Designing a helical minibinder against a cyanobacterial peptidoglycan-binding protein

A tyrosine stood out from one helix of the target site, with a small alanine one turn before it and a glutamate and a threonine just after. The target was a peptidoglycan-binding protein from Cyanophyceae, possibly a single domain of it, and the binder was a helical protein of 70 residues.

Target sequence: MVYSLSQFKAVLNGLGYNLGPDGHGGNYGNLLDSYTQAAIYEFQTEHRLPSTGVLDSATIEKARQLVRNLQHSLNLAVNAQLPVNEFYGVNTVKAVMQFQKTYDLPITGIAGYAVRKCLDNIVKQQLRQQLNSQRVSV

Starting binder sequence: MSEEQKELLEIVNELQELKNSSFRKAAVLIYMMEEKGFIDAETRRKLLAEAKEEHEKMMKVLDEMEEELQ

Folding the sequences together gives this model.
Amino acid sequence: MVYSLSQFKAVLNGLGYNLGPDGHGGNYGNLLDSYTQAAIYEFQTEHRLPSTGVLDSATIEKARQLVRNLQHSLNLAVNAQLPVNEFYGVNTVKAVMQFQKTYDLPITGIAGYAVRKCLDNIVKQQLRQQLNSQRVSV
Amino acid sequence: MSEEQKELLEIVNELQELKNSSFRKAAVLIYMMEEKGFIDAETRRKLLAEAKEEHEKMMKVLDEMEEELQ
């Protein structure tokens, strides 16, 4: 599956990689402007990809992986019933907002680093509790 | 975790956010200089590489501190 440039920008924005002063302020259609290039460079740096600022298949695959993990984690954490489809669309935004509300975080619909880290910890805690319940032998 | 450890963790997270924001701004300005023709692609690559190295050094220390507090 391949993102359109618009879909990829929506994923970057949803994952907290600001594409301009107002999120999309410097983006003029399908051009890779300086804000988008910097966001790609930052994304690549954070995820230990070659930091080129150029959208490549490895960058796209990492972004898909992050969105799939996010959607799966939201389904576990708040029973969001999302299709795990790798698109940061309206339903994913709503699920992130539901998670943020449930855990008393700013309700933005943006699953940035801190939100994803919090969500991951919650899911890990739930799995530990589930495993502990399954280990009762007495 | 003690209240002091919680406060230190919050400060570490704020520093991480500050450094990420600083790195992002530097990257935007460097690409903008290239877009406007003030620098060529080789200079842009060198400037970005130096900004990245400085950023990663600071983030490594902050990430290690955060890990120890959790």

All structures and changes in binding described here came from prediction, and none from measurement. The tyrosine was the target's Tyr41, and its neighbours were Ala38, Glu42 and Thr45. The binder's first helix lay along this stretch, while its second reached Tyr41, Thr45, Ser51 and, farther off, Lys117. Each variant was compared with the parent, meaning the best design up to that point, and every substitution was made in the binder.

Variant 1. A27F and Y31L, both in the first helix, were expected to reduce affinity sharply. In the parent, Ala27 had rested on the target's Ala38, and Tyr31 had covered Ser34, Gln37, Ala38 and Tyr41. The variant could not be placed reliably on the target, and either the added bulk or the missing tyrosine might have been responsible.

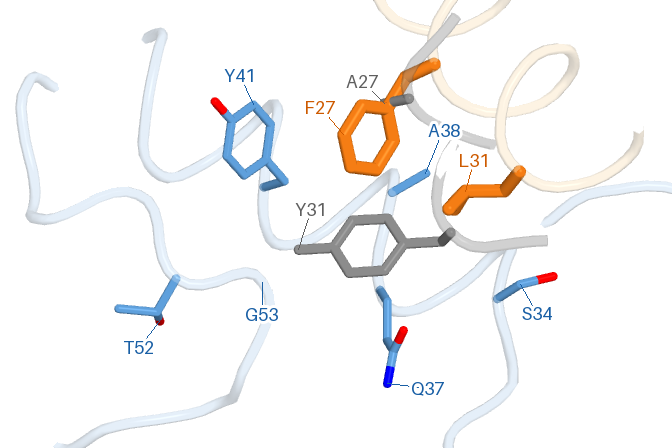
A27F and Y31L near the target's Ser34, Gln37, Ala38 and Tyr41, with old side chains in gray, new ones in orange and target residues in blue. Only one of the repeated predictions is pictured each time, with dashes for its possible hydrogen bonds; only those that persist from model to model count as bonds in the text.

Variant 2. With V28I, in the first helix, predicted affinity stayed about the same. Isoleucine touched the target's Tyr35 and Ala38 just as valine had. Its extra carbon was accommodated but found no new partner, and the parent was retained.

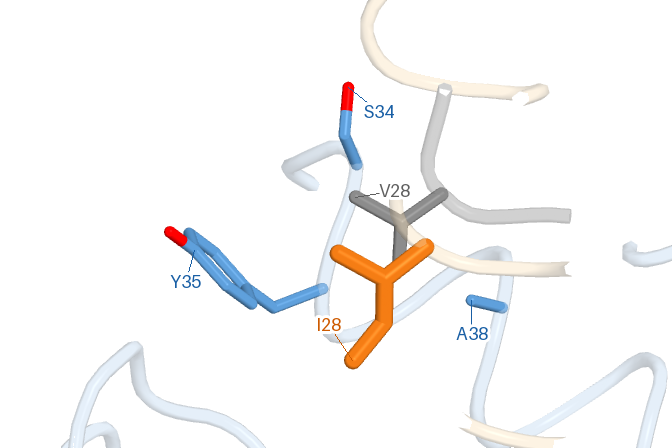
V28I beside the target's Ser34, Tyr35 and Ala38.

Variant 3. Y31A was expected to give a much weaker binder. A methyl group replaced the ring that had spanned the target from Ser34 to Tyr41, and no dependable binding pose emerged. Because this substitution stood alone, it suggested that the broad surface of Tyr31 helped seat the first helix.

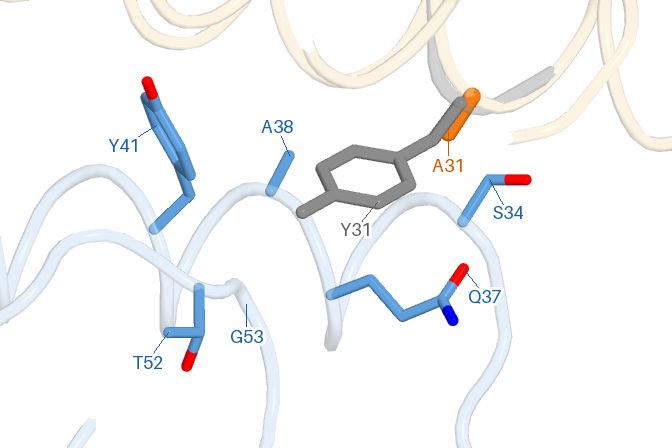
Y31A superimposed on the parent's pose, with the target's Ser34, Gln37, Ala38 and Tyr41.

Variant 4. The second-helix pair R44K and L48I was expected to cut affinity severely. Arg44 had only grazed the target's Thr52, whereas Leu48 had packed against Tyr41 and hydrogen-bonded to it through the backbone. The variant's placement was uncertain. Isoleucine branches closer to the backbone than leucine and may have fitted the ring poorly, but the two substitutions were not separated.

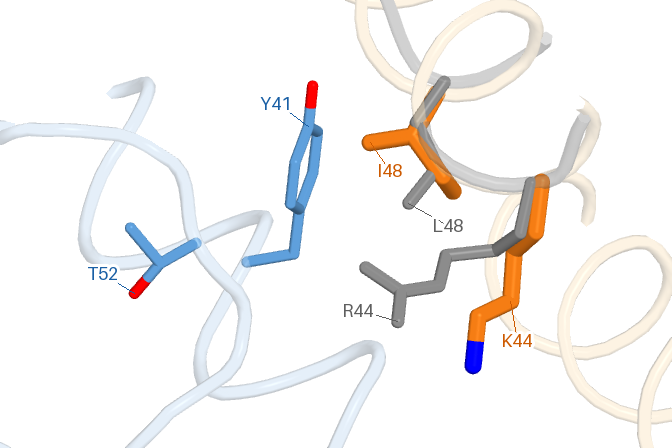
R44K and L48I superimposed on the parent's pose, near the target's Tyr41 and Thr52.

Variant 5. A far weaker binder was expected from R24L with Y31F, both in the first helix. Arg24 had lain against the target's Asn18 and formed a salt bridge with Glu42. The pair removed that positive charge along with the hydroxyl of Tyr31, and with no trustworthy pose neither loss could be singled out.

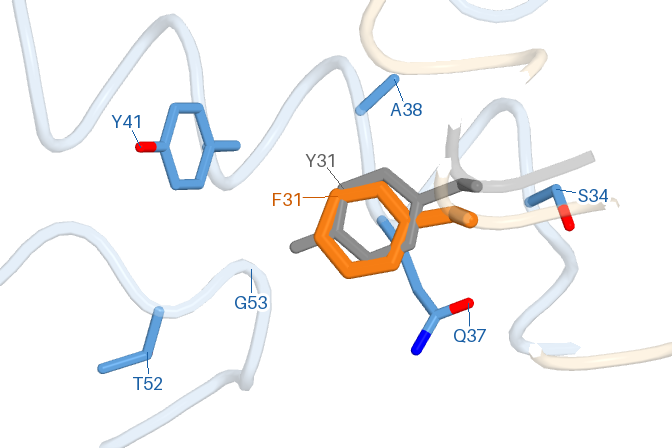
Y31F with the target's Ser34, Gln37, Ala38 and Tyr41.

Variant 6. Y31N was expected to lower affinity greatly. Asparagine could in principle hydrogen-bond to the target's Ser34 or Gln37, yet the complex had no well-defined arrangement. A short polar group apparently could not replace the packing of the ring.

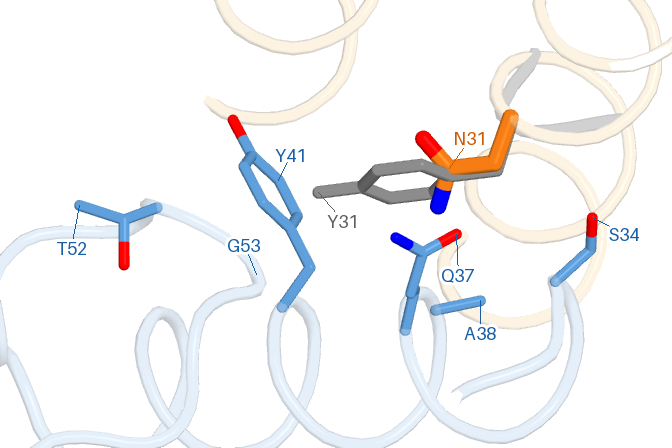
Y31N superimposed on the parent's pose, facing the target's Ser34, Gln37, Ala38 and Tyr41.

Variant 7. K52L, in the second helix, was expected to make a considerably weaker binder. Lys52 had packed against the target's Thr45 and Ser51 and hydrogen-bonded to the serine. No reliable pose was found with leucine, which probably lacked the reach and polar tip that suited these hydroxyl-bearing residues.

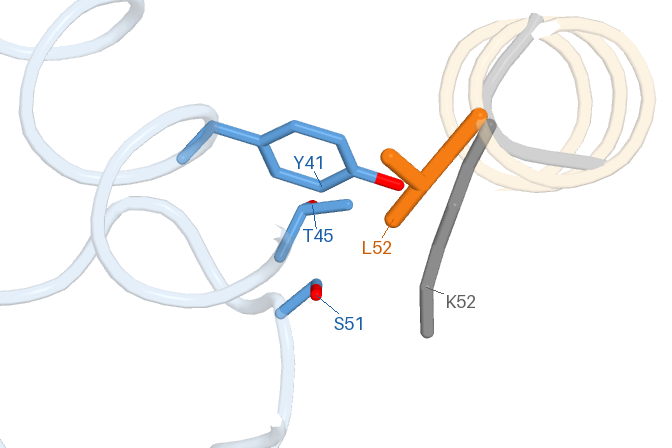
K52L superimposed on the parent's pose, near the target's Tyr41, Thr45 and Ser51.

Variant 8. For L48Q, a large fall in affinity was expected. Glutamine put a polar amide where leucine had met the target's Tyr41, and the binder's position became uncertain. Together with variant 4, this hinted that the ring needed a partner both nonpolar and suitably shaped.

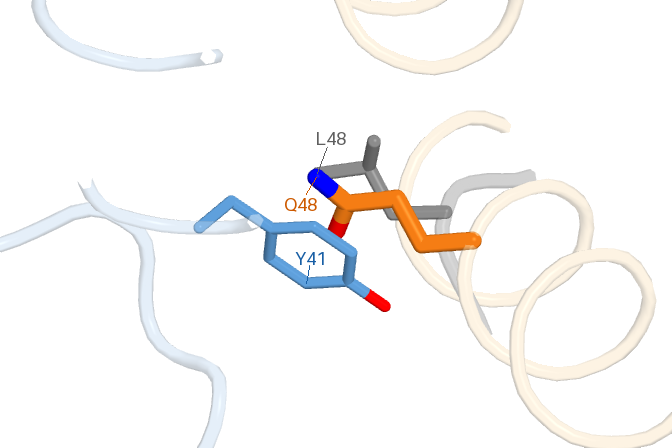
L48Q next to the target's Tyr41.

Variant 9. V28A was expected to be a weaker binder. Alanine still touched the target's Tyr35 but no longer reached Ala38, and across the interface the binder's Lys52 lost its hydrogen bond to Ser51. Since isoleucine had been tolerated, position 28 seemed to need at least the bulk of valine.

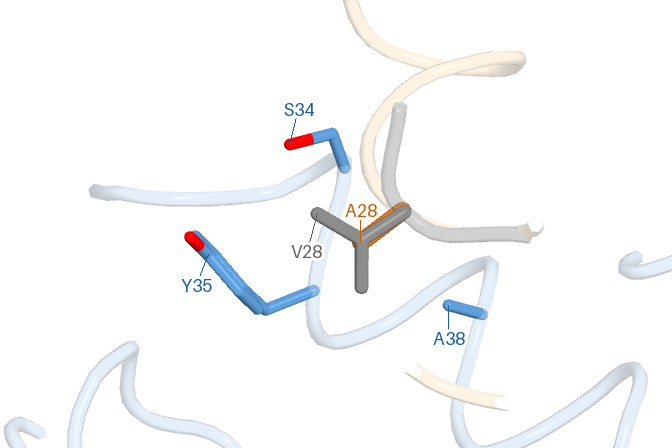
V28A beside the target's Ser34, Tyr35 and Ala38.

Variant 10. E56Y, in the second helix, left expected affinity essentially unchanged. Tyrosine kept glutamate's contact with the target's Thr45 and added a hydrogen bond to its backbone. Such a bond may only replace one made with water, which could explain the lack of gain. Glu56 stayed.

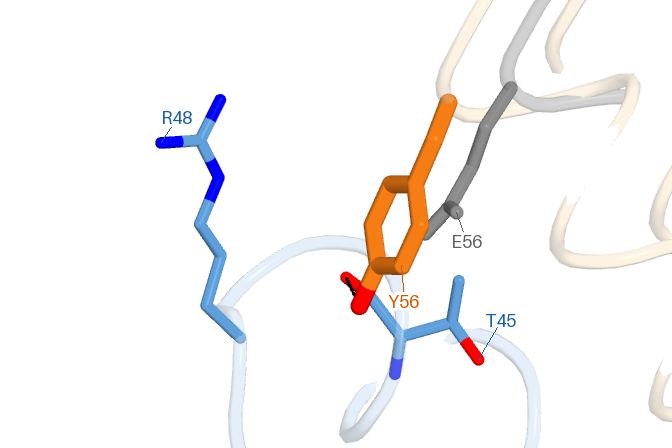
E56Y near the target's Thr45 and Arg48.

Variant 11. Combining F23S and A27M in the first helix was expected to reduce affinity drastically. Phe23 had packed across the target's Tyr41, Glu42 and Thr45, a surface serine was too small to cover. No convincing pose remained, although the longer side chain at 27, over the target's Ala38, might also have contributed.

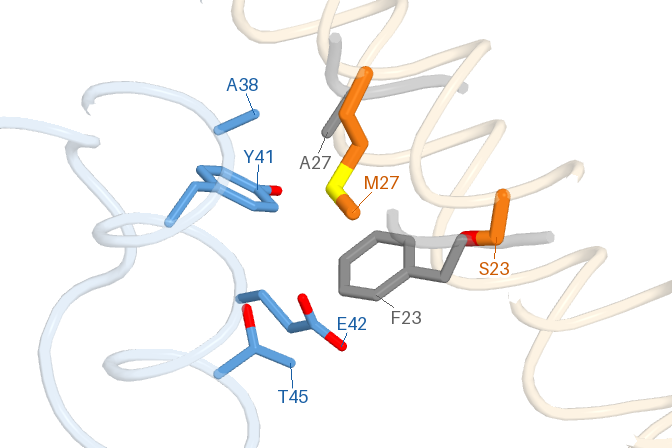
F23S and A27M with the target's Ala38, Tyr41, Glu42 and Thr45.

Variant 12. Y31W with Q70E, at the binder's C-terminus, was expected to yield a weaker binder. Tryptophan kept the tyrosine's partners, reached the target's Gly53 and hydrogen-bonded to Gln37. Residue 70 exchanged a glancing contact with Lys117 for one with Asn121, and the binder's Lys52 lost its bond to Ser51. The added contacts did not account for the decline, and neither substitution was tested alone.

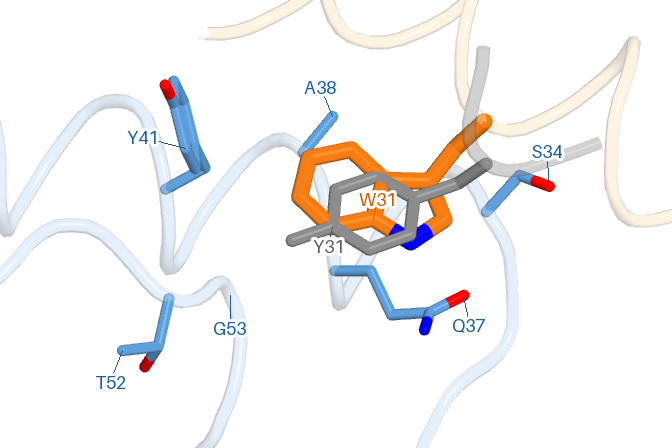
Y31W among the target's Ser34, Gln37, Ala38, Tyr41 and Gly53.

Variant 13. N20I, in the first helix, was expected to enhance affinity. Asparagine had merely brushed the target's Glu42, whereas isoleucine packed against Tyr113 on another target helix. Covering an aromatic ring with a hydrophobic side chain plausibly gave the binder an extra foothold. This variant became the parent.

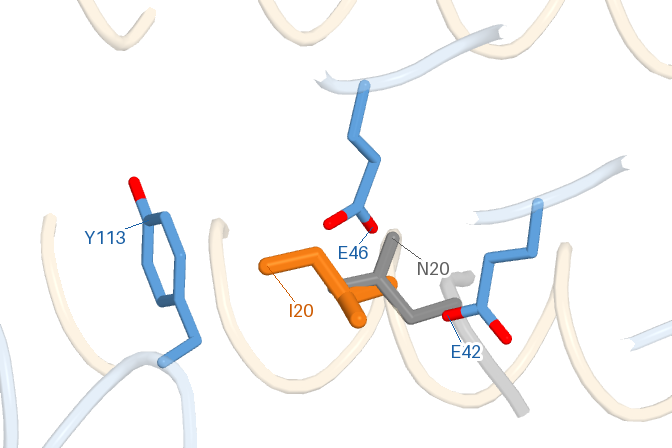
N20I near the target's Glu42, Glu46 and Tyr113.

Variant 14. A27L was expected to be a stronger binder than the new parent. Alanine had reached only the target's Ala38, but leucine also met Tyr41 and Glu42, while the binder's Tyr31 gave up its contact with Tyr41. Leucine appears to have filled spare room at the centre of the site, so bulk at 27 was not in itself a sufficient explanation for variants 1 and 11. Leu27 was carried forward with Ile20.

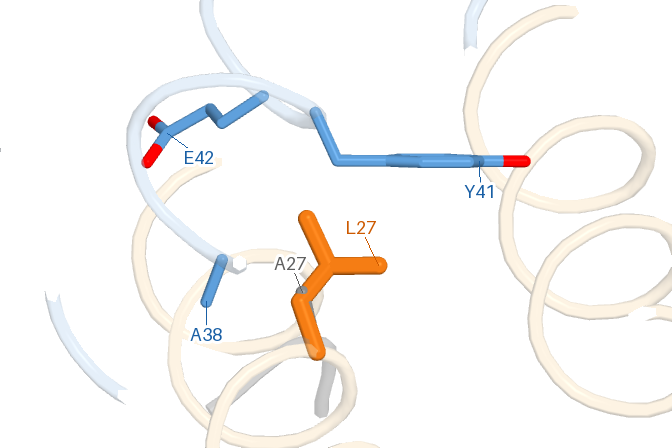
A27L against the target's Ala38, Tyr41 and Glu42.

Variant 15. Little change in affinity was expected from A49E, in the second helix. Glutamate, like alanine, scarcely reached the target's Tyr41, so its charge probably remained in solvent. The binder's Gln16 slipped off Tyr113 at no evident cost, and the parent was kept.

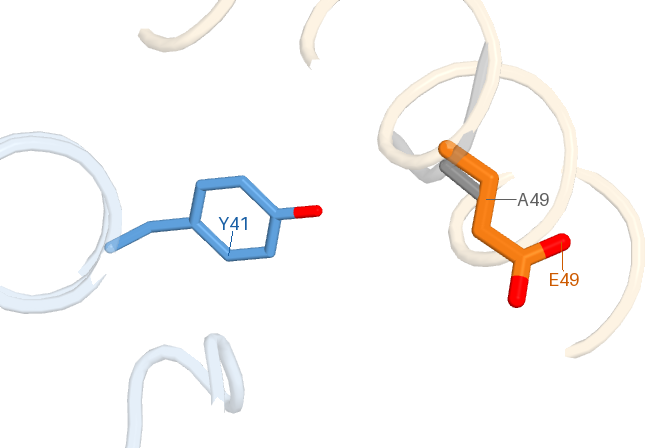
A49E near the target's Tyr41.

Variant 16. F23Y was expected to reduce affinity. The new hydroxyl bonded to the target's Thr45, and the ring still touched Glu42 and Thr45, but it lost Tyr41. The hydrogen bond may have drawn the ring away from aromatic packing that was worth more.

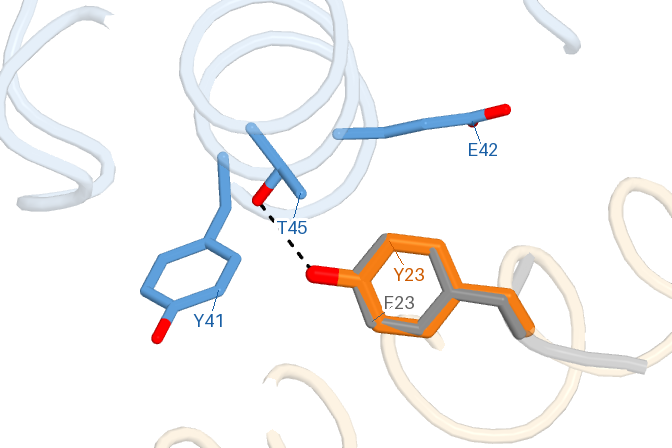
F23Y with the target's Tyr41, Glu42 and Thr45.

Variant 17. A weaker binder was expected with R24M. Methionine packed on the target's Ala38, Ala39 and Glu42, but the salt bridge to Glu42 and the contact with Asn18 were gone. Nonpolar packing seemingly did not make up for leaving the carboxylate unpaired, a reading also consistent with variant 5.

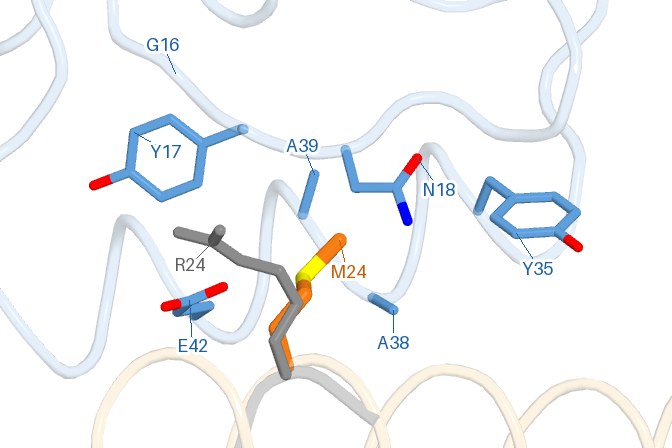
R24M among the target's Asn18, Ala38, Ala39 and Glu42.

Variant 18. Together, I20M and Y31I were expected to reduce affinity steeply. Methionine still lay on the target's Tyr113 and isoleucine still touched Ser34, Gln37 and Ala38, though the binder's Lys52 lost its bond to Ser51. These contacts explained little of so large a drop. Earlier results cast suspicion on the loss of Tyr31, but Met20 could not be excluded.

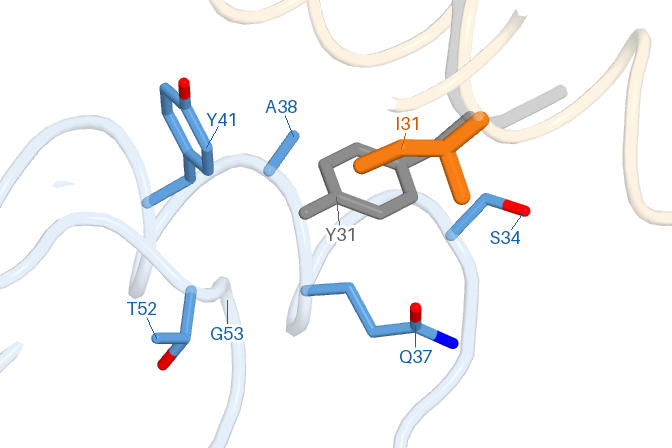
Y31I facing the target's Ser34, Gln37, Ala38 and Tyr41.

Variant 19. K19V and V28I, both in the first helix, were expected to produce a stronger binder. Neither lysine nor valine at 19 had a lasting target contact, while Ile28 kept Tyr35 and Ala38 and now reached Asn18. The binder's Lys52 gained packing on Tyr41 and lost its Ser51 bond, which was thus apparently dispensable. Its Gln16 left the target's Tyr113, and its Met32 left Tyr35. V28I had been neutral in the starting design, so the gain could have come from Val19, from the altered surroundings of Ile28, or from both. Both were kept.

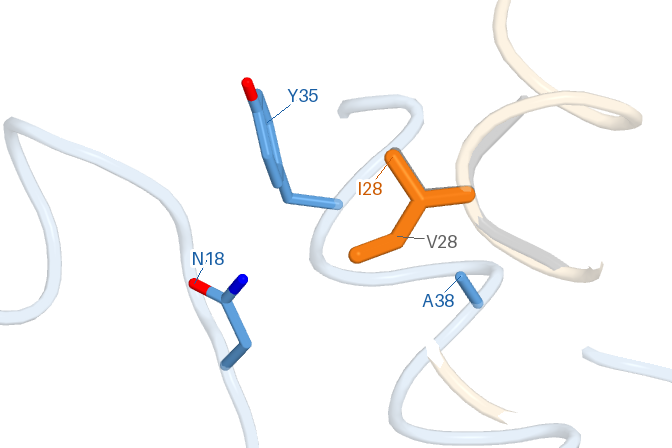
V28I with the target's Asn18, Tyr35 and Ala38.

Variant 19 was the best design overall, carrying K19V, N20I, A27L and V28I. It was expected to be a much stronger binder than the starting design, and its interface was modelled with confidence.

Final binder sequence: MSEEQKELLEIVNELQELVISSFRKALILIYMMEEKGFIDAETRRKLLAEAKEEHEKMMKVLDEMEEELQ

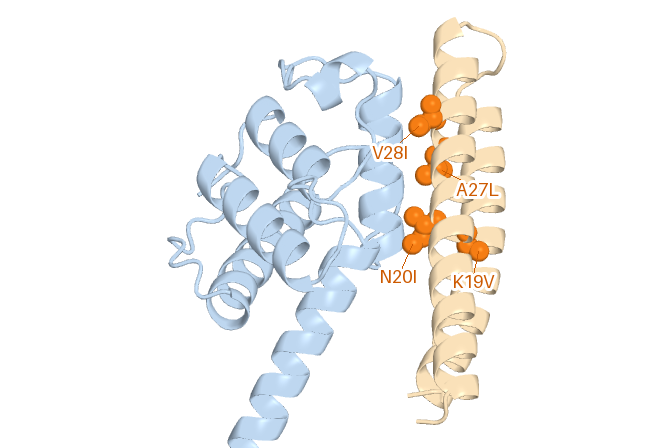
The final complex, with the target in pale blue, the binder in pale orange and side chains differing from the start as orange spheres.

The predictions favored a close-packed cover over the target's Ala38, Tyr41 and Thr45. This came from phenylalanine at binder position 23, leucines at 27 and 48, and the long side chain of Lys52. Tyrosine at 31 covered Ser34, Gln37 and Ala38, and valine or isoleucine at 28 spanned Tyr35 and Ala38. Arginine at 24 paired with Glu42, and isoleucine at 20 extended the interface to Tyr113. In the final model, polar contacts lined the rim: the binder's Asn13, Gln16 and Glu66 met Lys117, its Glu17 met the backbone of Ala114, and its Glu35 met Ser34. None of these was tested by substitution.

The predictions disfavored small side chains at 28 and 31, a hydroxyl on the ring at 23, glutamine at 48, leucine at 52 and loss of the charge at 24. No variant that replaced Tyr31 matched its parent, whereas positions 49 and 56 tolerated the changes tried. New hydrogen bonds did not by themselves raise predicted affinity, and the gains traceable to single substitutions came from hydrophobic side chains reaching the target's Tyr41 and Tyr113.